Q: What chemical problem does this site on the DUF3168 domain-containing protein from Rhodospirillales pose?

A: It mixes small and nonpolar side chains with lysine and arginines, across helices, strands and loops. A binder has to cover the greasy parts while accommodating the positive charges. All structures and binding effects here are computational predictions, with no experimental measurements behind them.

Q: The target sequence is: MSPDASLAVQGAVFALLAADSGLGALIGPRLHDRRPEGAGFPHVVIGEASCLPDDSCTRAGQVHVLTLHAWSRYRGRAEAKRILAAMTAALHRQVPVLGGAHACVQARVTYGAVLDDGDGVTTHGVLRLRVVTEAITPHTT

The starting 84-residue minibinder, our first parent sequence, is: RSDFELALELLDRGGVAEALADLSGDPIILDVEPVKNGYAATVLIADPDKKEVYLYLVFYDRKTGKFERRRVDDADEIDEVLAQ

Modelled complex:
């Protein structure tokens, strides 16, 4: 019974992004955890996640890496850059309450990039977030 | 040179970190683009003590080897500044 914190982390990231007024001004309600068919622009998708154990000498923990995507059809790269900035403001160094048996102890944006999507009209922003979690009950060693 | 090679030059020299060294925050390089006489990086700075995030353009002048920076408060300014 050592549940993985990944679902709690994804939920907390979604909640932080959904609550951020700066991001909301850019994308409206177009925040998704799975890209819907025919998604309007611009939008953000909480994409791939991976998780590794990070057991300290005093606490059981995990390191989570989430990849977030922004998709923009603005005339140039500026909208995608703004969306990445707003996501960073909402997520970087935040310590959200996860609920359940896990605590977030660190969240850092570690990577960002703006790319052309290859269709000549869409700009793709990528952001990676590193989140460290610990079990609320201290790991006994 | 390709955009990837331009990004590597800025990152490998630590020039963005040096250009922004007096600021509190961890720089995150979003984009590196060629400009008239060198390169421009779009960089986020997140203040560790405040919930504030700033956009900077960091220019590398190929002729002088120097870095210059400019804070950008409006997304529309990014394209204007890059065109200079």
């Amino acid at each position: 019974m050592s549940p993985d914190a990944s679902l709690a982390v994804q939920g907390a990231v979604f909640a932080l992004l959904a609550a951020d007024s700066g991001l909301g001004a850019l994308i409206g309600p177009r925040l998704h955890d799975r890209r819907p068919e025919g998604a309007g622009f611009p939008h953000v998708v909480i994409g791939e996640a991976s998780c590794l154990p990070d057991d300290s000498c005093t606490r059981a923990g995990q390191v989570h890496v989430l990849t977030l995507h922004a998709w923009s059809r603005y005339r140039g790269r500026a909208e995608a850059k703004r969306i990445l900035a707003a996501m960073t403001a909402a997520l970087h160094r935040q310590v959200p309450v996860l609920g359940g048996a896990h605590a977030c102890v660190q969240a850092r944006v570690t990577y960002g990039a703006v790319l052309d999507d290859g269709d000549g009209v869409t700009t793709h922003g990528v952001l990676r977030l590193r989140v460290v979690t610990e079990a609320i009950t201290p790991h006994t060693t | 040179r390709s955009d990837f090679e331009l990004a590597l030059e800025l990152l490998d020299r630590g020039g963005v970190a040096e250009a922004l060294a007096d600021l509190s925050g961890d720089p995150i390089i979003l984009d590196v683009e060629p400009v008239k006489n060198g390169y421009a990086a779009t960089v986020l700075i997140a203040d560790p003590d405040k919930k504030e995030v700033y956009l900077y353009l960091v220019f590398y002048d190929r002729k002088t080897g120097k870095f210059e920076r400019r804070r950008v408060d409006d997304a529309d300014e990014i394209d204007e500044v890059l065109a200079q």

Is I28A, in the binder's first strand, favourable for binding?

A: No, it is predicted to be strongly unfavourable. I28 rests against the target's V109 and Y111, whereas the mutant has no reliable docked structure. Alanine is probably too short to cover that nonpolar patch.

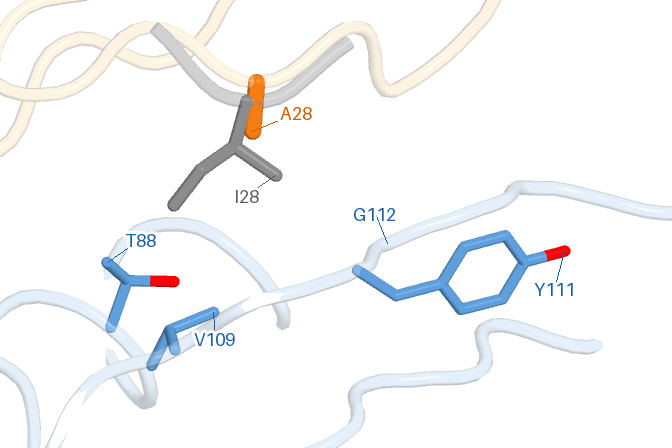
I28A is laid onto the parent's pose near target V109 and Y111, with the old side chain gray, the new one orange and target residues blue. In every panel, a dashed line is a polar contact in that particular model; only those that persist from model to model count as bonds in the text.

Q: How does L30F, on the same strand, rank against the parent sequence?

A: About level in predicted binding, so the parent stays. L30 touches target K81, L84 and G112. Phenylalanine trades K81 for A85 and keeps the backbone hydrogen bond to target V114, suggesting room for a larger nonpolar group.

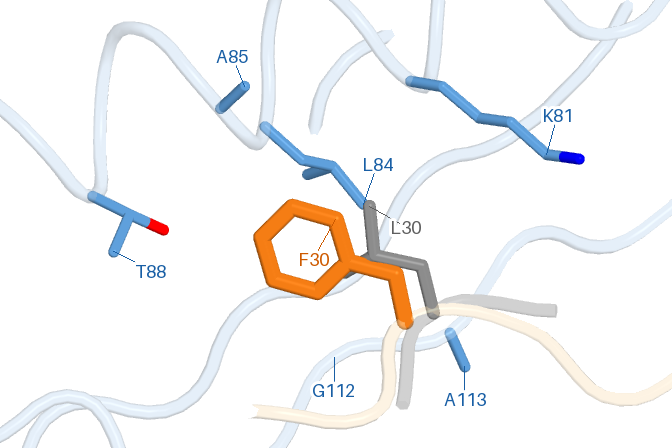
L30F is shown with target K81, L84, A85 and G112.

Q: Does L30R weaken or strengthen the association?

A: It weakens it greatly in the prediction, and no dependable pose emerges. Arginine would bring positive charge to leucine's place beside target L84 and K81, plausibly both burying a charge and repelling another.

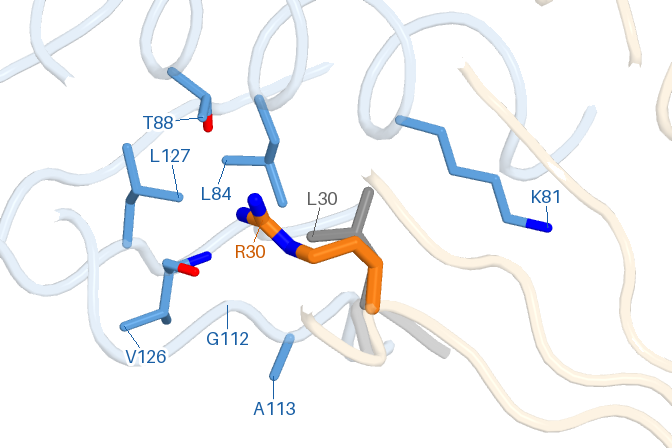
L30R is laid onto the parent's pose near target K81, L84 and G112.

Q: Would L30K help or hurt?

A: It is expected to hurt badly, again leaving the docking uncertain. Since phenylalanine is tolerated and both cations are not, charge seems a likelier problem than size.

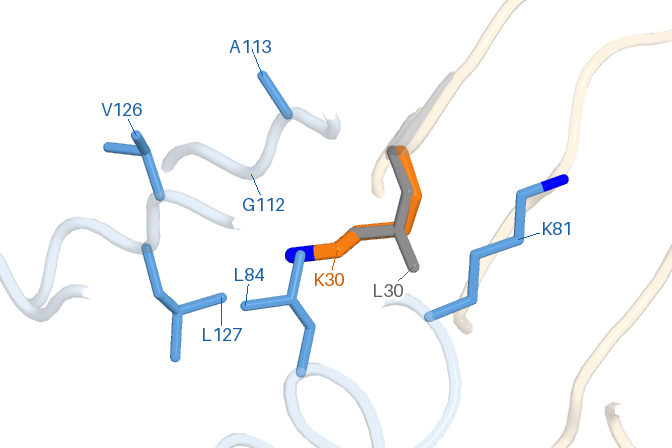
L30K is laid onto the parent's pose near target K81, L84 and G112.

Q: Is T42Y, in the second strand, a favourable swap?

A: No, the prediction is far worse. T42 touches and hydrogen-bonds to target K81. The mutant lacks a trustworthy pose, but tyrosine may be too bulky, with its hydroxyl too far out to replace threonine's.

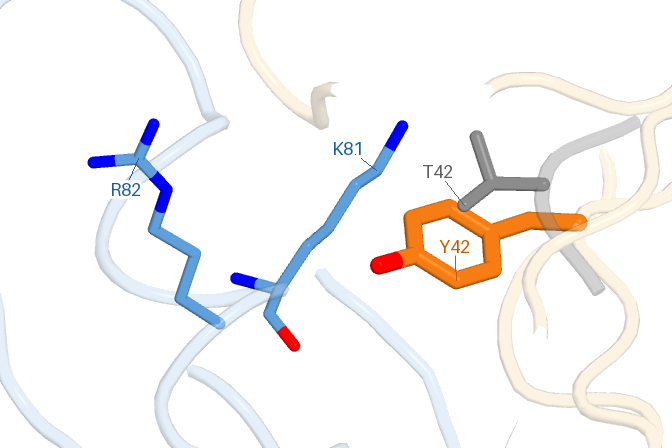
T42Y is shown with target K81 and R82.

Q: Where does L44E rank?

A: Far below the parent in predicted binding, with no credible bound arrangement. L44, also in the second strand, covers target A85 and T88. Neither can offset a carboxylate's charge, so stripping water from glutamate is probably costly.

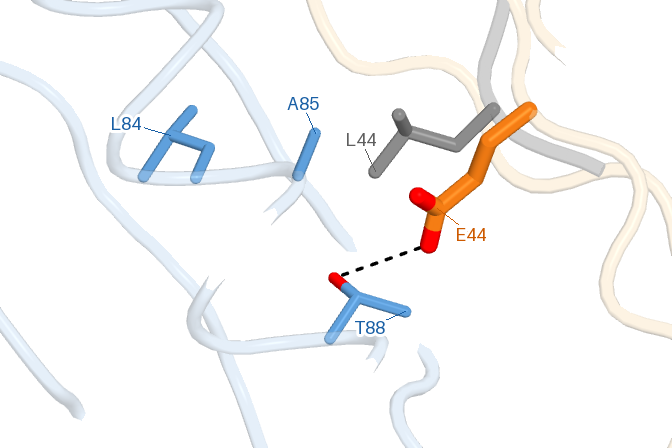
L44E is shown with target L84, A85 and T88.

Q: What does I29Q, back in the first strand, do to the association?

A: It strengthens it greatly in the prediction, and this mutant becomes the parent sequence. Both side chains only graze target G112. Elsewhere, binder D26 exchanges a salt bridge with target R108 for a hydrogen bond to H92, but that also happens with the neutral L30F. The contacts do not explain the gain.

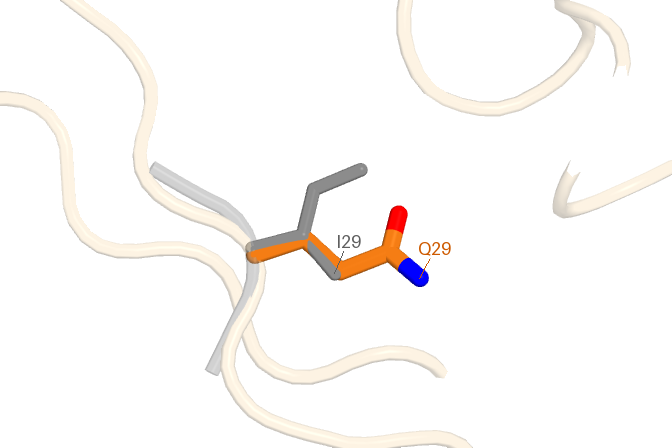
I29Q is shown with no target residue close enough to draw.

Q: Would I28T/D31W help or hurt?

A: The pair is predicted to hurt severely, and the pose becomes unreliable. Threonine offers target V109 and Y111 less nonpolar surface, while tryptophan removes first-strand D31's salt bridges to target R77 and K81. Either swap, or both, could be responsible.

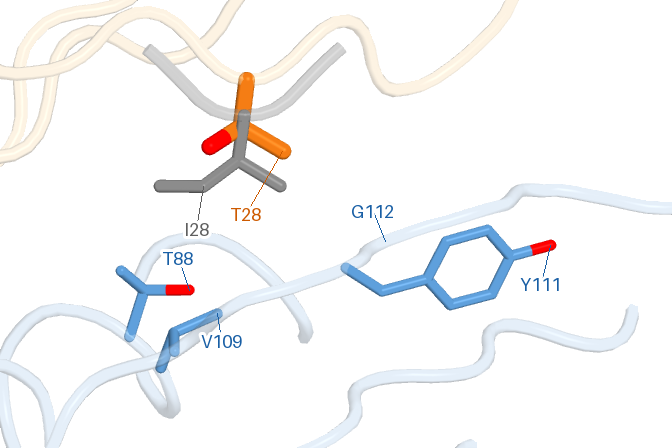
I28T is laid onto the parent's pose near target V109 and Y111.

Q: Is L55W, in the third strand, favourable?

A: Yes, it is predicted to be favourable, and it joins I29Q in the parent. Leucine hardly reaches target K81, while tryptophan lies against K81 and A85. Its broad ring probably covers lysine's hydrocarbon stem well. The gain comes even though binder L30 loses its contacts with target K81 and L84 and its backbone bond to V114.

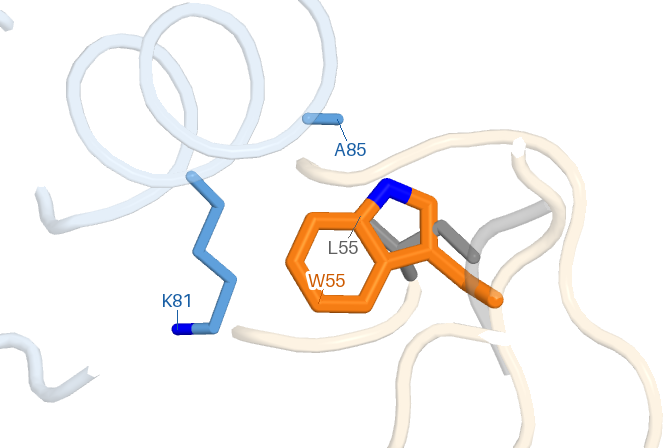
L55W is shown with target K81 and A85.

Q: How does D76E, in the third helix, rank?

A: Level with the parent in predicted binding, so it is not kept. Both acids hydrogen-bond to target Y74 and pair with R82. Glutamate also touches target A78, but the shared carboxylate seems to matter more than the reach.

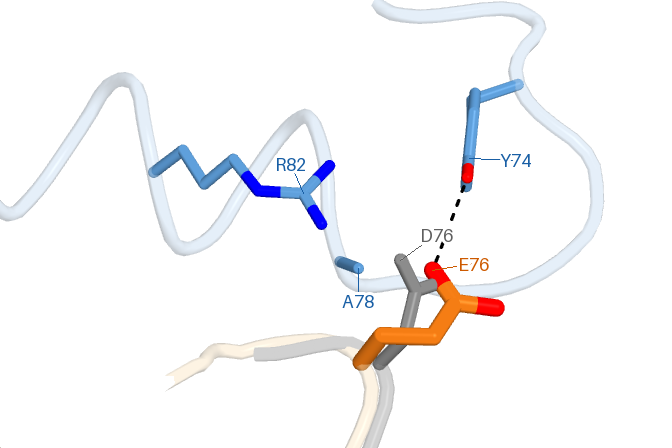
D76E is shown with target Y74, A78 and R82.

Q: Does the loop swap P48A weaken or strengthen the association?

A: Neither, by the prediction, and proline stays. Alanine retains the contact with target R93 and the backbone hydrogen bond to Q94, and adds a contact with H92. The proline ring appears dispensable.

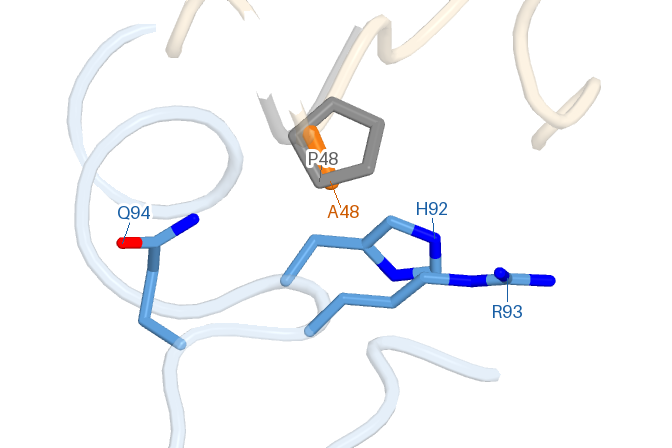
P48A is shown with target H92, R93 and Q94.

Q: Would A46I, in the second strand, help or hurt?

A: It is expected to hurt. Alanine touches target H92, and isoleucine reaches T88 as well. However, binder I28 loses H92, and binder P48 and K51 lose target Q94. The extra bulk may displace these neighbours, despite new salt bridges from binder D31.

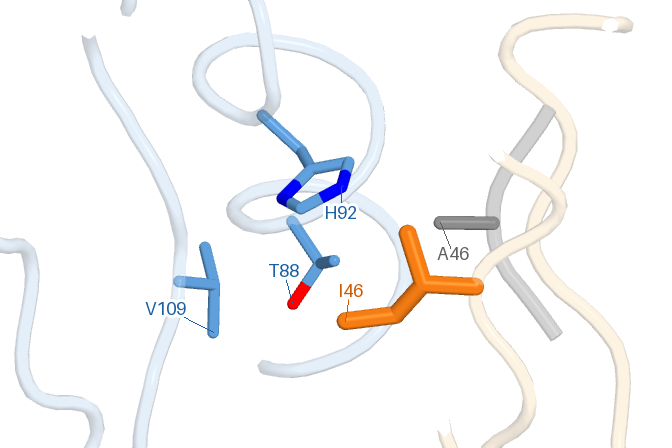
A46I is shown with target T88, H92 and V109.

Q: Is I78E, in the third helix, favourable?

A: No, it is predicted to be unfavourable. Isoleucine rests on target K81, and glutamate keeps that contact while adding a salt bridge. Yet the bridges from binder E33 to target R77 and binder D74 to target R82 disappear. The new ion pair may not repay the cost of desolvation and lost nonpolar surface.

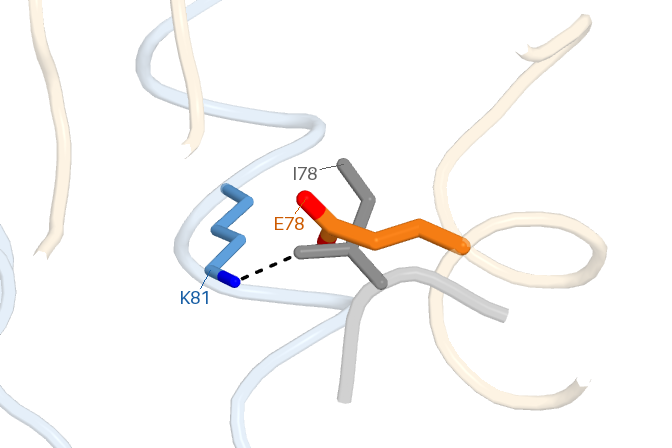
I78E is shown with target K81.

Q: Where does D31N/A75P rank?

A: Above the parent in predicted binding, so both swaps are carried forward. D31 has no salt bridge in this parent, and asparagine preserves its hydrogen bond to the target's V114 backbone, though contact with A113 goes. In the third helix, proline keeps alanine's contacts with target A78 and R82 and adds K81. Shedding an unpaired charge or stiffening the helix's start could help, but neither swap is tested alone.

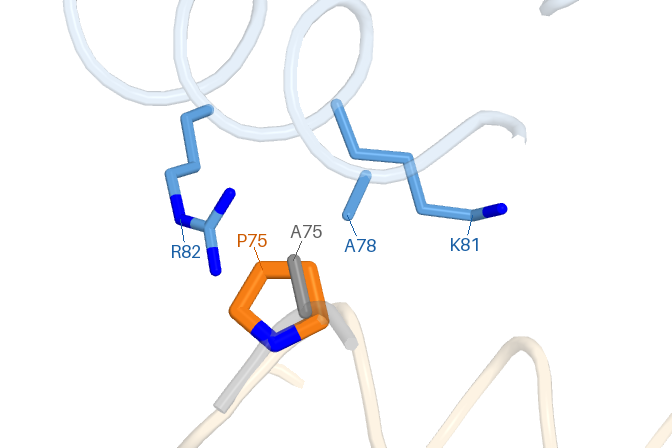
A75P is shown with target A78, K81 and R82.

Q: Does L30Y/A46V weaken or strengthen the association?

A: It weakens it in the prediction. Tyrosine adds target L84 to leucine's G112 contact, and valine adds T88 to alanine's H92, but binder V53 loses target A85 and T88. Crowding at position 46 would fit the A46I result, although tyrosine may also contribute.

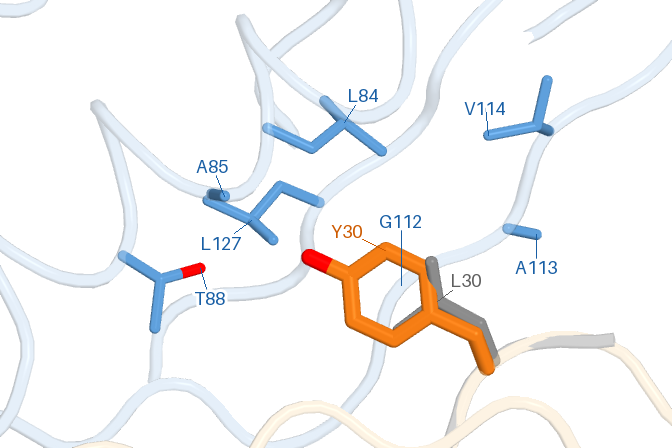
L30Y is shown with target L84, A85, T88 and G112.

Q: Would L30I/K51I help or hurt?

A: The pair is expected to hurt. I30 keeps target G112 and gains A113. In the third strand, K51 touches target Q94, whereas I51 makes no lasting contact, and binder P48's backbone bond to Q94 also goes. Loosening that edge is a plausible cause, but the two swaps cannot be separated.

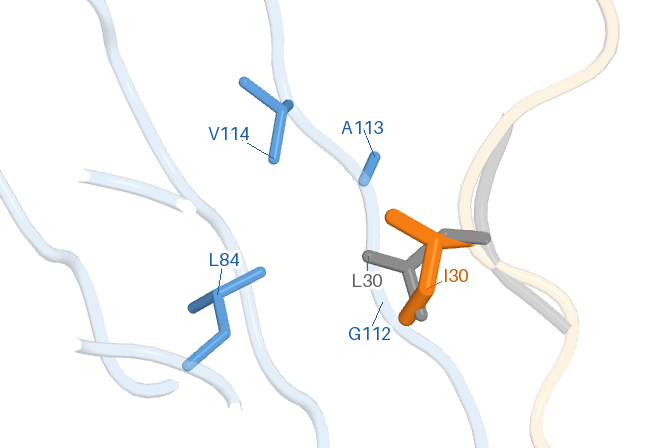
L30I is shown with target L84, G112, A113 and V114.

Q: Which design comes out best overall?

A: The one carrying I29Q/D31N/L55W/A75P, which has a confidently modelled interface and is predicted to bind far better than the start.

Its sequence is: RSDFELALELLDRGGVAEALADLSGDPIQLNVEPVKNGYAATVLIADPDKKEVYWYLVFYDRKTGKFERRRVDDPDEIDEVLAQ

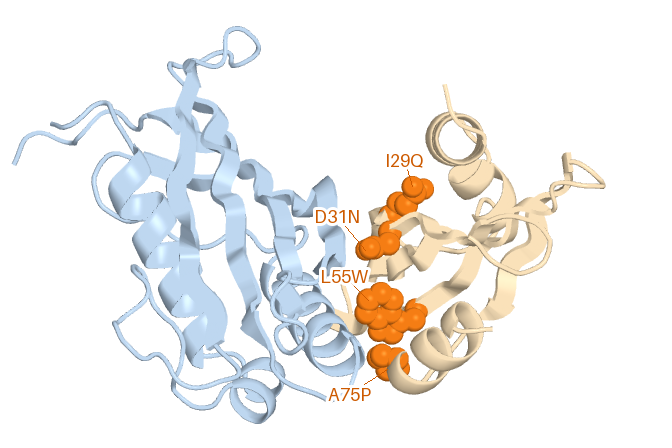
The final complex shows the target in pale blue, the binder in pale orange and the side chains that differ from the start as orange spheres.

Q: What does this target want from a binder?

A: The predictions favour a nonpolar centre: binder I28 on target V109 and Y111, L44 and V53 over target A85 and T88, and W55 and I78 against target K81. Binder position 30 accepts leucine or phenylalanine, while 46 appears best kept small. Glutamine is favoured at 29 for unclear reasons, and N31 and P75 are favoured as a pair.

Around that centre, the modelled interface places binder acids against the target's positive charges: D26 with R93, E33 with R77, D74 and D76 with R82, and D79 with K81. Position 76 accepts either acid, and 48 takes proline or alanine. The predictions argue against shrinking I28, putting positive charge at 30, placing a bulky ring at 42, enlarging A46, or replacing L44 or I78 with glutamate, even where a salt bridge is on offer.